The target was a transcriptional repressor from Hornefia, or possibly one domain of it, with this sequence: MTKYARKIAQIVDGSNDHLTAEQIFLRMKKEYPGIVLASVYNNLNMLCDTGRVRRLLIEGSPDRFDKTLRHDHVVCNVCGKLSDFKFRDLTREIEEELGGSIESYDLKINYICPECRRAMKKNQNNS

The starting design was a 65-residue minibinder: QRPYEFYFRFIEYVRERLGEPGDEEEEFFDRLDWRELERRARSERERRRIQERLYRELEEFKRRR

Predicted complex (target, then binder):
């Protein structure tokens, strides 16, 4: 994705509000003063059409834009604790390796959590 | 057949040659009608022709500053 598309996706993804294109535009202008509203709409259309952003249609009001539900999880192999986690968008990297386009993905990452790592270090015996 | 296939392939084509796009490349990308380019790139041959032409236009755009 282009730099503008990634930043717009980040703004939508980091917001708990359902933003309008104008609200996204104002946030984009703070970092990119030369951006025009048409660019924001063009990028939002692409993000919606590719499933990265959800468009909310409200009768008589400007459209709103919301994050999609992605199910990234981290799971501790020792204690079994499951946590929701949000990685950066890996779509480009995945498409490069697959050799084709994808609709979506979810990540499940198995690791050893910091608490269990500390417990494993303390259980090392000197005897 | 994926939406915006030309978009993703052209951005990658540029990245392979110039590295991560900067402000000049982003300004050029903003001027493009990606939906029209997708419609025109109906075959691999046409996609390559359009891609090569756009890359030359990007180089010219950067020379103008």
């Amino acid at each position: 994705m282009t730099k503008y598309a990634r930043k717009i996706a980040q703004i939508v993804d980091g917001s708990n509000d359902h933003l309008t294109a104008e609200q996204i535009f104002l946030r984009m202008k703070k970092e990119y003063p030369g951006i025009v509203l048409a660019s924001v709409y063009n990028n939002l259309n692409m993000l919606c059409d590719t499933g990265r952003v959800r468009r909310l249609l409200i009768e008589g009001s400007p459209d709103r834009f919301d994050k999609t539900l992605r199910h990234d999880h981290v799971v501790c192999n020792v204690c079994g604790k499951l946590s929701d986690f949000k990685f950066r968008d890996l779509t480009r990297e995945i498409e490069e390796e697959l050799g084709g386009s994808i609709e979506s993905y979810d990540l499940k990452i198995n690791y050893i959590c910091p608490e269990c790592r500390r417990a494993m270090k303390k259980n090392q015996n000197n005897s | 057949q994926r939406p915006y296939e030309f978009y993703f392939r052209f951005i990658e084509y540029v990245r392979e040659r110039l590295g991560e796009p900067g402000d000049e490349e982003e300004e050029f990308f903003d001027r493009l009608d990606w939906r029209e380019l997708e419609r025109r790139a109906r075959s691999e041959r046409e996609r390559r022709r359009i891609q090569e032409r756009l890359y030359r236009e990007l180089e010219e755009f950067k020379r103008r500053r």

All structures and binding effects described here came from computation, and none was measured.

The binder sat against the target's N-terminus and a nearby helix. Binder Y4, in the opening loop, lay against target M46, D49 and T50, while Y7, F8 and I11 of helix 1 together covered target M1, T2, M46 and T50. On helix 2, E26 touched target T2 and K3, F29 touched target T2, and D30 met target Y4 and S39. Binder R2, E20 and D23 formed salt bridges with target E103, R6 and K3, respectively, and binder R15 sat near the like charge of target R6. Each variant was made from the best design so far, called the template.

## Variant 1: D30→A

If D30→A was applied to the binder, predicted binding went up sharply. The aspartate in helix 2 had rested against target Y4 and hydrogen-bonded to target S39, whereas alanine sat against target A38 and N42. Binder E20 gained contact with target K3, including a hydrogen bond to its backbone, and binder P21 reached target T2. Binder D23 lost its salt bridge, and F29 its packing on target T2.

A methyl group probably fitted this helical surface better than a carboxylate, which is costly to shield from water. The variant became the template.

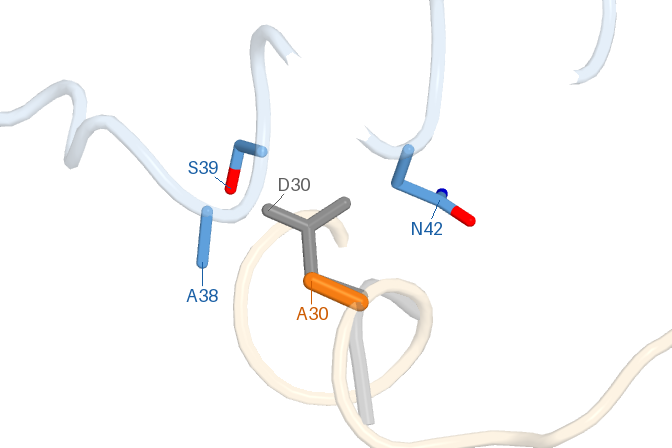
D30→A near target A38, S39 and N42, with the old binder laid onto the new pose, the old side chain in gray, the new one in orange and target residues in blue. In every panel, a dashed line is a polar contact in that particular model; the description keeps to bonds found in a majority of the models.

## Variant 2: Y4→W/R9→E/I50→L

The Y4→W/R9→E/I50→L variant's affinity for the target was estimated to be higher than the template's. Binder Y4 had covered target M46, D49 and T50, with a hydrogen bond to D49. Tryptophan also made that bond and covered target N42, N45, M46 and D49. Binder D23 gained a backbone hydrogen bond to target Y4, while binder W34 lost a hydrogen bond to target N42.

Binder positions 9 and 50 had no stable target contact before or after. The broad indole ring was thus the likeliest contributor, though this variant did not isolate it. All three edits were carried forward.

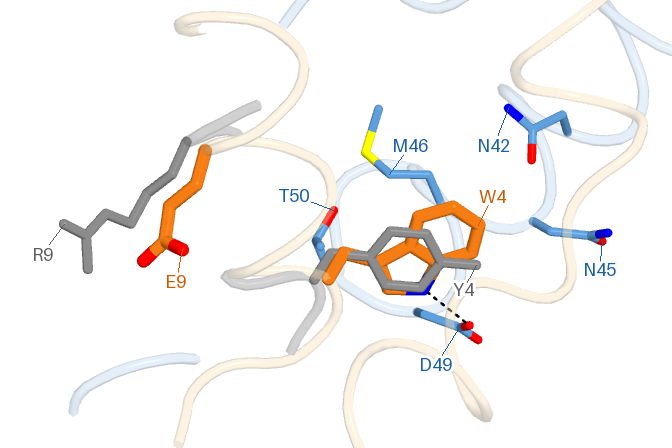
Y4→W/R9→E, shown with target N42, N45, M46, D49 and T50.

## Variant 3: I11→L/A30→L

Predictions suggested that I11→L/A30→L might render the binder far less potent at binding than the template. Binder I11 had touched target T2, and A30 target A38, but the variant could not be placed reliably on the target. Leucine may have been too bulky at position 30, although the helix 1 edit could also have mattered. The template stayed.

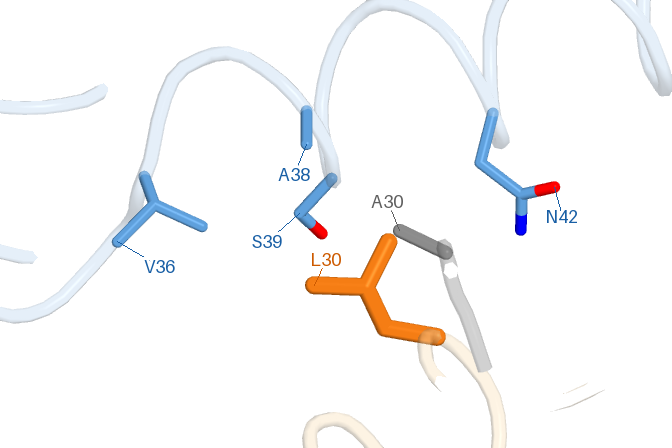
A30→L, shown with target V36, A38, S39 and N42.

## Variant 4: P3→D/F29→Y

With P3→D/F29→Y in place, the modelled binder appeared to underperform the template by a wide margin. Binder P3 had grazed target D49 and T50, and aspartate made no lasting contact. Binder F29 had only brushed target T2 and N42, whereas tyrosine settled against T2. Binder A30 gained target S39, but E20 lost its hold on target K3 and D23 its backbone bond to target Y4.

The tyrosine may have disturbed the fit around the target's N-terminus, or the aspartate may have been repelled by target D49. Neither edit was kept.

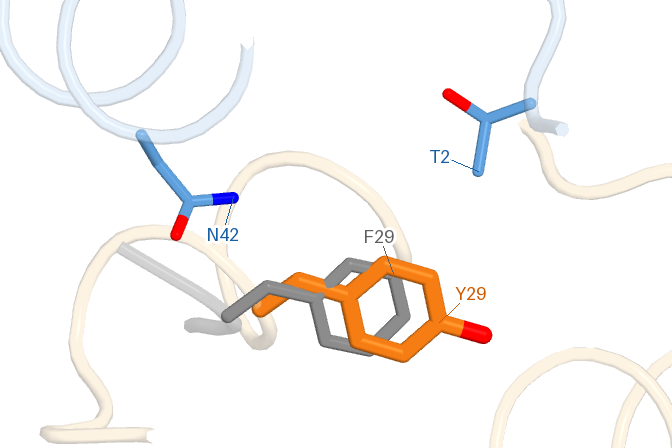
F29→Y, shown with target T2 and N42.

## Variant 5: R2→K

If R2→K was applied, predicted binding stayed about flat. Neither side chain at this loop position held a steady target contact, and the positive charge was preserved, which probably explained the indifference. The template kept R2.

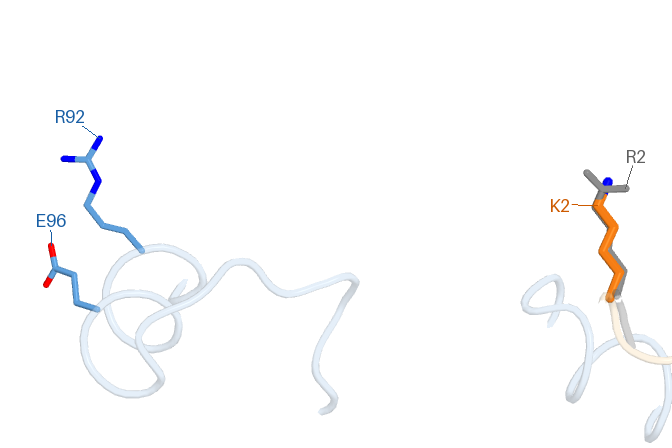
R2→K, shown with target R92 and E96.

## Variant 6: W4→Y/I11→F/A30→P

The W4→Y/I11→F/A30→P variant's affinity was estimated to be far lower than the template's. The edits replaced the indole on the target helix and the side chains touching target T2 and A38, and no dependable pose emerged. Proline lacks a backbone NH and may have distorted helix 2, but its effect could not be separated from the others. The variant was dropped.

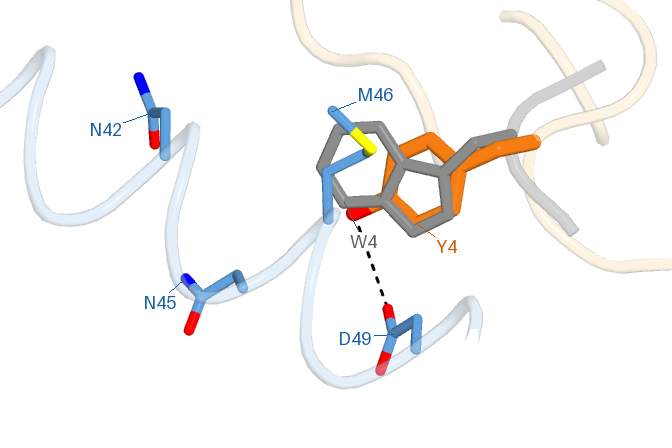
W4→Y, shown with target N42, N45, M46 and D49.

## Variant 7: W4→Y

Modelling indicated that W4→Y alone might render the binder less potent at binding than the template. Tyrosine returned to target M46, D49 and T50, giving up target N42, N45 and the hydrogen bond to D49. Binder P3 gained packing against target T50, while D23 lost its backbone bond to target Y4.

This reversal isolated position 4 and supported a role for tryptophan in variant 2, plausibly because its larger ring reached farther along the target helix. W4 was retained.

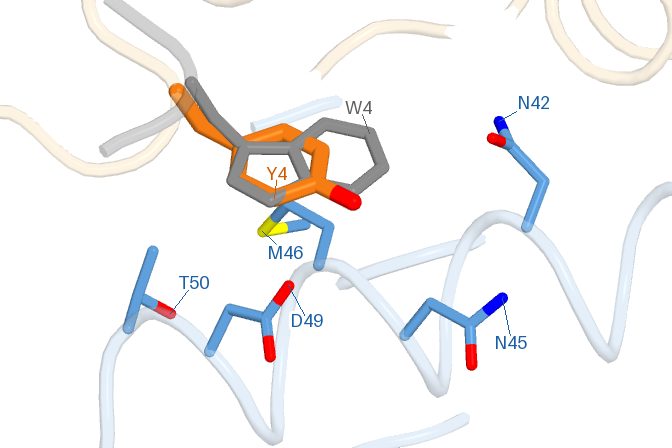
W4→Y, shown with target N42, N45, M46, D49 and T50.

## Variant 8: I11→S/R15→I/E27→H

With I11→S/R15→I/E27→H in place, the binder appeared roughly to match the template in predicted binding. Serine only skimmed target T2, where I11 had packed. Replacing binder R15 removed a hydrogen bond to the backbone of target M1, but also a like charge beside target R6. Histidine lay against target V36, as E27 had.

Binder E20 gained a salt bridge to target R6, binder R35 approached the like charge of target R55, and D23 lost its backbone bond to target Y4. Gains and losses may have cancelled. The template was unchanged.

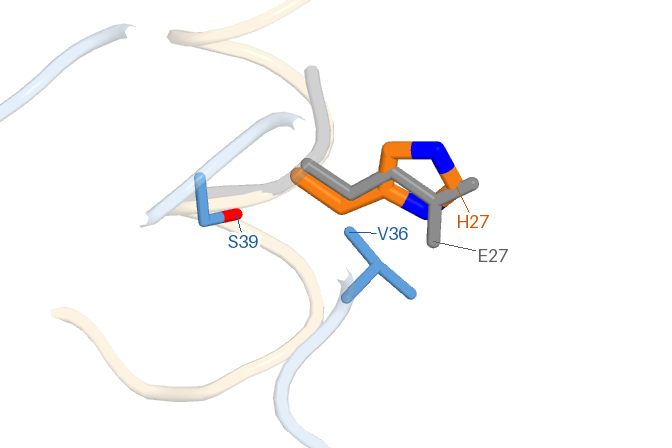
E27→H, shown with target V36 and S39.

## Variant 9: Y7→F/E20→I/F29→M

If Y7→F/E20→I/F29→M was applied, computed binding fell steeply. Binder Y7 had rested on target M46, E20 had held target K3 through packing and a bond to its backbone, and F29 had been marginal. Isoleucine's side chain cannot hydrogen-bond, which offered one explanation, but without a trustworthy pose the cause remained open. The edits were discarded.

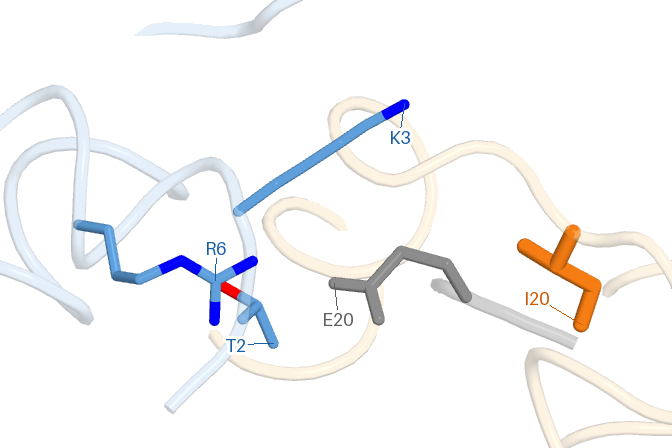
E20→I near target T2, K3 and R6, with the variant laid onto the template's pose.

## Variant 10: E26→D/A30→R

The E26→D/A30→R variant's affinity was estimated to be far below the template's. Binder E26 had hydrogen-bonded to target T2 and N43, packed against target T2 and Y4, and made a backbone hydrogen bond to target S39. The variant's placement was uncertain. Aspartate may have been too short for that network, and arginine too large for the space beside target A38. Neither was adopted.

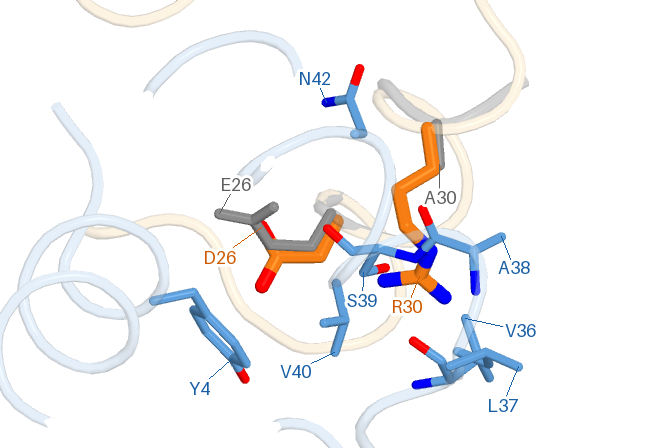
E26→D/A30→R laid onto the template's pose, near target Y4, V36, A38, S39 and N42.

## Variant 11: E26→L

By prediction, E26→L might leave the binder much less potent at binding than the template. Leucine lay against target T2, K3 and Y4 but made none of the glutamate's hydrogen bonds. Binder W4 also lost target N42, and E20 lost target K3. New contacts from binder P3, D23 and A30 to target D49, K3 and S39, respectively, did not compensate.

The site seemed to need a polar partner for target T2 and N43, which hydrophobic packing could not replace. E26 stayed.

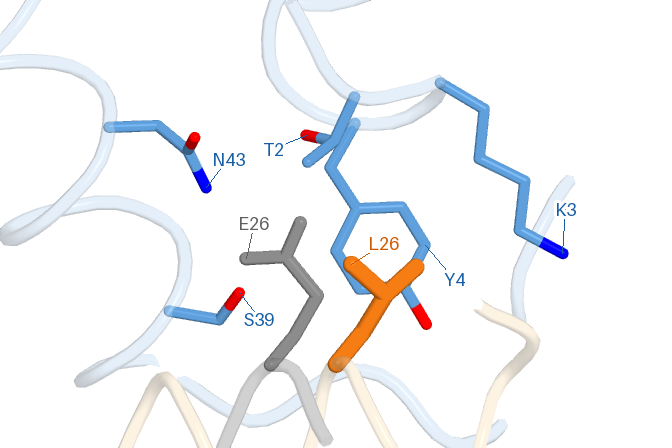
E26→L, shown with target T2, K3, Y4, S39 and N43.

## Variant 12: W4→Q/E27→Q/W34→L

With W4→Q/E27→Q/W34→L in place, the modelled binder appeared to fall far short of the template. Binder W4 had lain along the target helix, E27 had touched target V36, and W34 had grazed target N42. No reliable complex was obtained. Loss of the indole at position 4 was a reasonable suspect given variant 7, though the other edits could have contributed. The template stood.

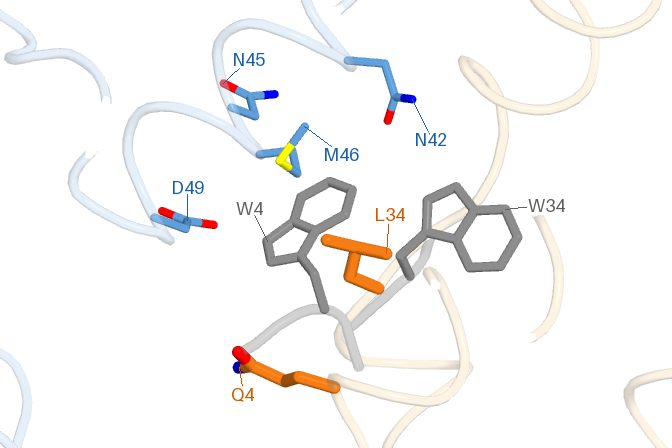
W4→Q/W34→L laid onto the template's pose, near target N42, N45, M46 and D49.

## Variant 13: R2→K/F8→N/E26→N

If R2→K/F8→N/E26→N was applied, expected binding dropped greatly, and the pose was unresolved. R2→K had been neutral alone, which pointed toward the other edits. Binder F8 had covered target M46 and T50, a patch that a small polar amide would probably suit poorly. At position 26, asparagine lacked both the reach and the charge of glutamate. Nothing was carried forward.

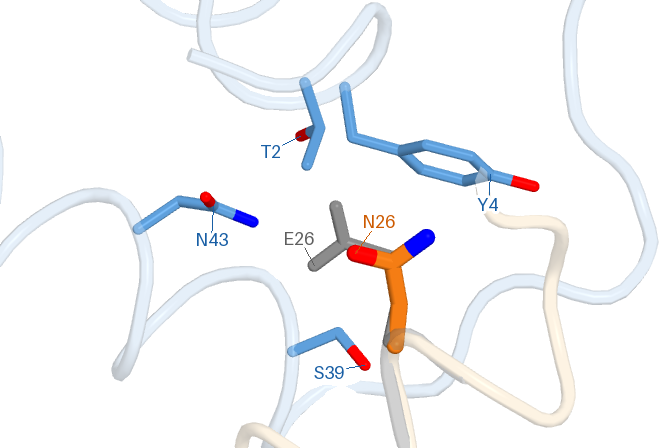
E26→N laid onto the template's pose, near target T2, Y4, S39 and N43.

## Variant 14: E20→H/F29→R/A30→I

The E20→H/F29→R/A30→I variant's affinity was estimated to be much lower than the template's. The edits replaced the binder's partner for target K3, a ring lightly touching target T2 and N42, and the alanine against target A38. New contacts could not be assigned with confidence. Crowding by the branched isoleucine would fit the other results at position 30, but was not tested alone. The template was kept.

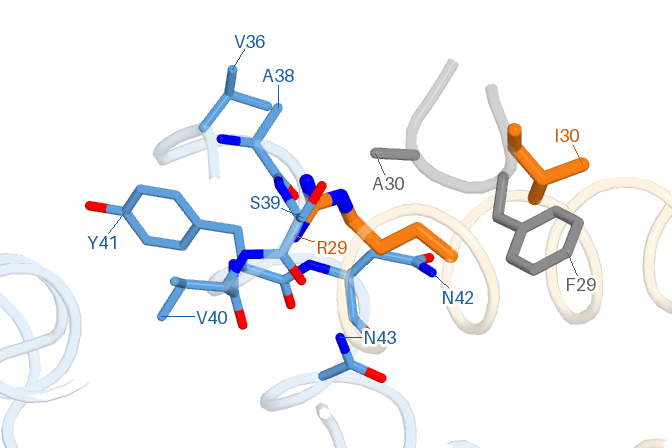
F29→R/A30→I laid onto the template's pose, near target V36, A38, S39, N42 and N43.

## Variant 15: E26→D

The computation suggested that E26→D might render the binder far less potent at binding than the template. Aspartate touched target Y4 and S39 and hydrogen-bonded to target S39 and N43, but it lost target T2, and the binder adopted a different pose.

The charge was unchanged, so length seemed decisive: glutamate's extra methylene probably let it bridge target T2 and N43. The edit was not kept.

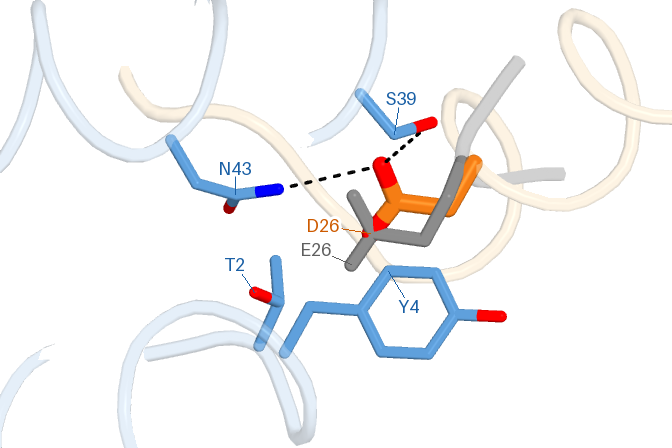
E26→D, shown with target T2, Y4, S39 and N43.

## Variant 16: R15→E/E27→N/F29→H

With R15→E/E27→N/F29→H in place, the binder was predicted to underperform the template severely. Binder R15 had bonded to the backbone of target M1, E27 had touched target V36, and F29 had made only glancing contact. The variant had no credible pose, and the old contacts did not explain the loss, since positions 15 and 27 had tolerated other edits in variant 8. The template remained.

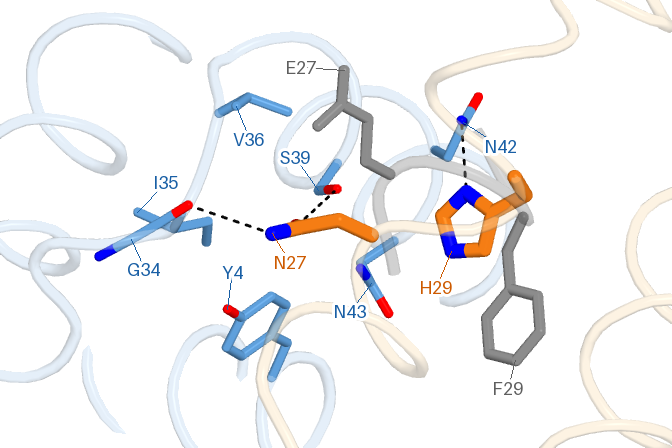
E27→N/F29→H, shown with target Y4, G34, V36, S39, N42 and N43.

## Variant 17: I11→V/E38→N

If I11→V/E38→N was applied, predicted binding went up. Valine, one carbon smaller than isoleucine and likewise β-branched, kept the contact with target T2. Binder position 38, in helix 3, had no persistent target contact in either form. The only new feature was binder R35 lying near the like charge of target R55, so the contacts did not explain the gain, and neither edit could be credited alone. Both entered the template.

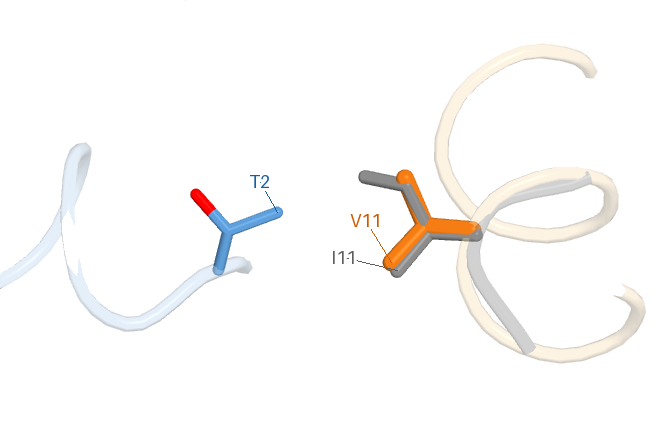
I11→V, shown with target T2.

## Variant 18: E27→L/R35→Y

The E27→L/R35→Y variant's affinity was estimated to be lower than the template's. Leucine only brushed target V36 and S39, where E27 had packed against V36. In helix 3, tyrosine replaced the salt bridge from binder R35 to target D49 with a hydrogen bond and packing, and removed the like charge near target R55. The lost ion pair or the looser contact at position 27 may have outweighed that relief. Neither edit was kept.

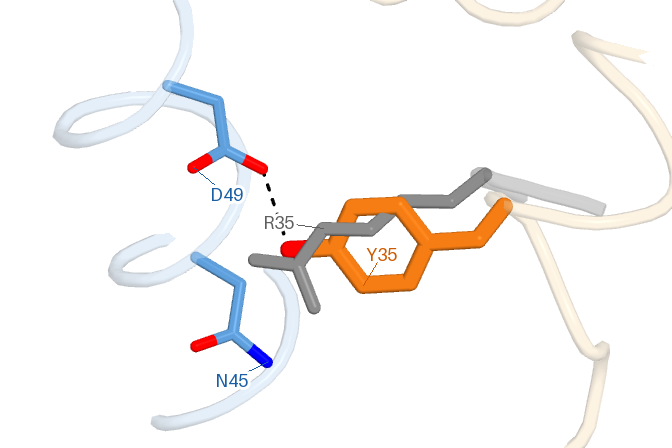
R35→Y, shown with target N45 and D49.

## The final design

The best design was variant 17, which carried Y4→W/R9→E/I11→V/D30→A/E38→N/I50→L relative to the start. It was predicted to bind far better than the starting design, with a confidently modelled interface.

Its sequence was: QRPWEFYFEFVEYVRERLGEPGDEEEEFFARLDWRELNRRARSERERRRLQERLYRELEEFKRRR

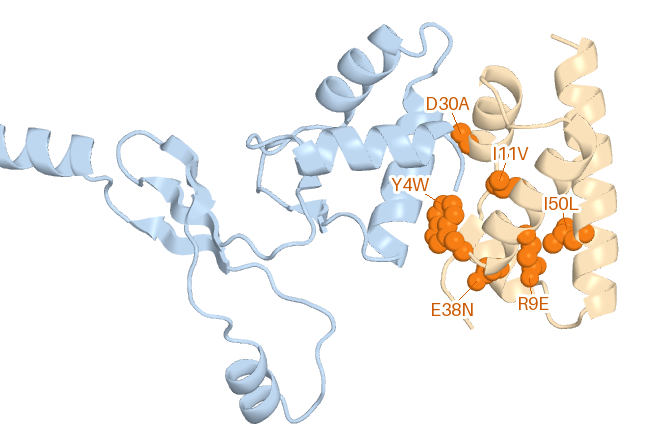
The whole final complex, with the target in pale blue, the binder in pale orange and the side chains that differ from the start as orange spheres.

## What this target wanted from a binder

The predictions favored three features most clearly. Binder position 26 needed glutamate, apparently for the reach and polarity to link target T2 and N43. Position 30 did best with a small alanine against target A38. Position 4 preferred tryptophan, spread across target N42, N45, M46 and D49.

Around these, aromatic binder Y7 and F8 covered target M46, V11 met target T2, and E27 met target V36. Acidic binder E20 engaged target K3 and R6, and basic R35 paired with target D49. These positions were only edited in combination, so their preferences were less certain, and positions 11, 15 and 27 accepted some change.

The predictions argued against shortening binder E26 or making it hydrophobic, shrinking W4, and placing aspartate at position 30. Larger side chains or proline at position 30, and replacements of E20 or F29, were also best avoided: every variant carrying one fared far worse, though always alongside other edits.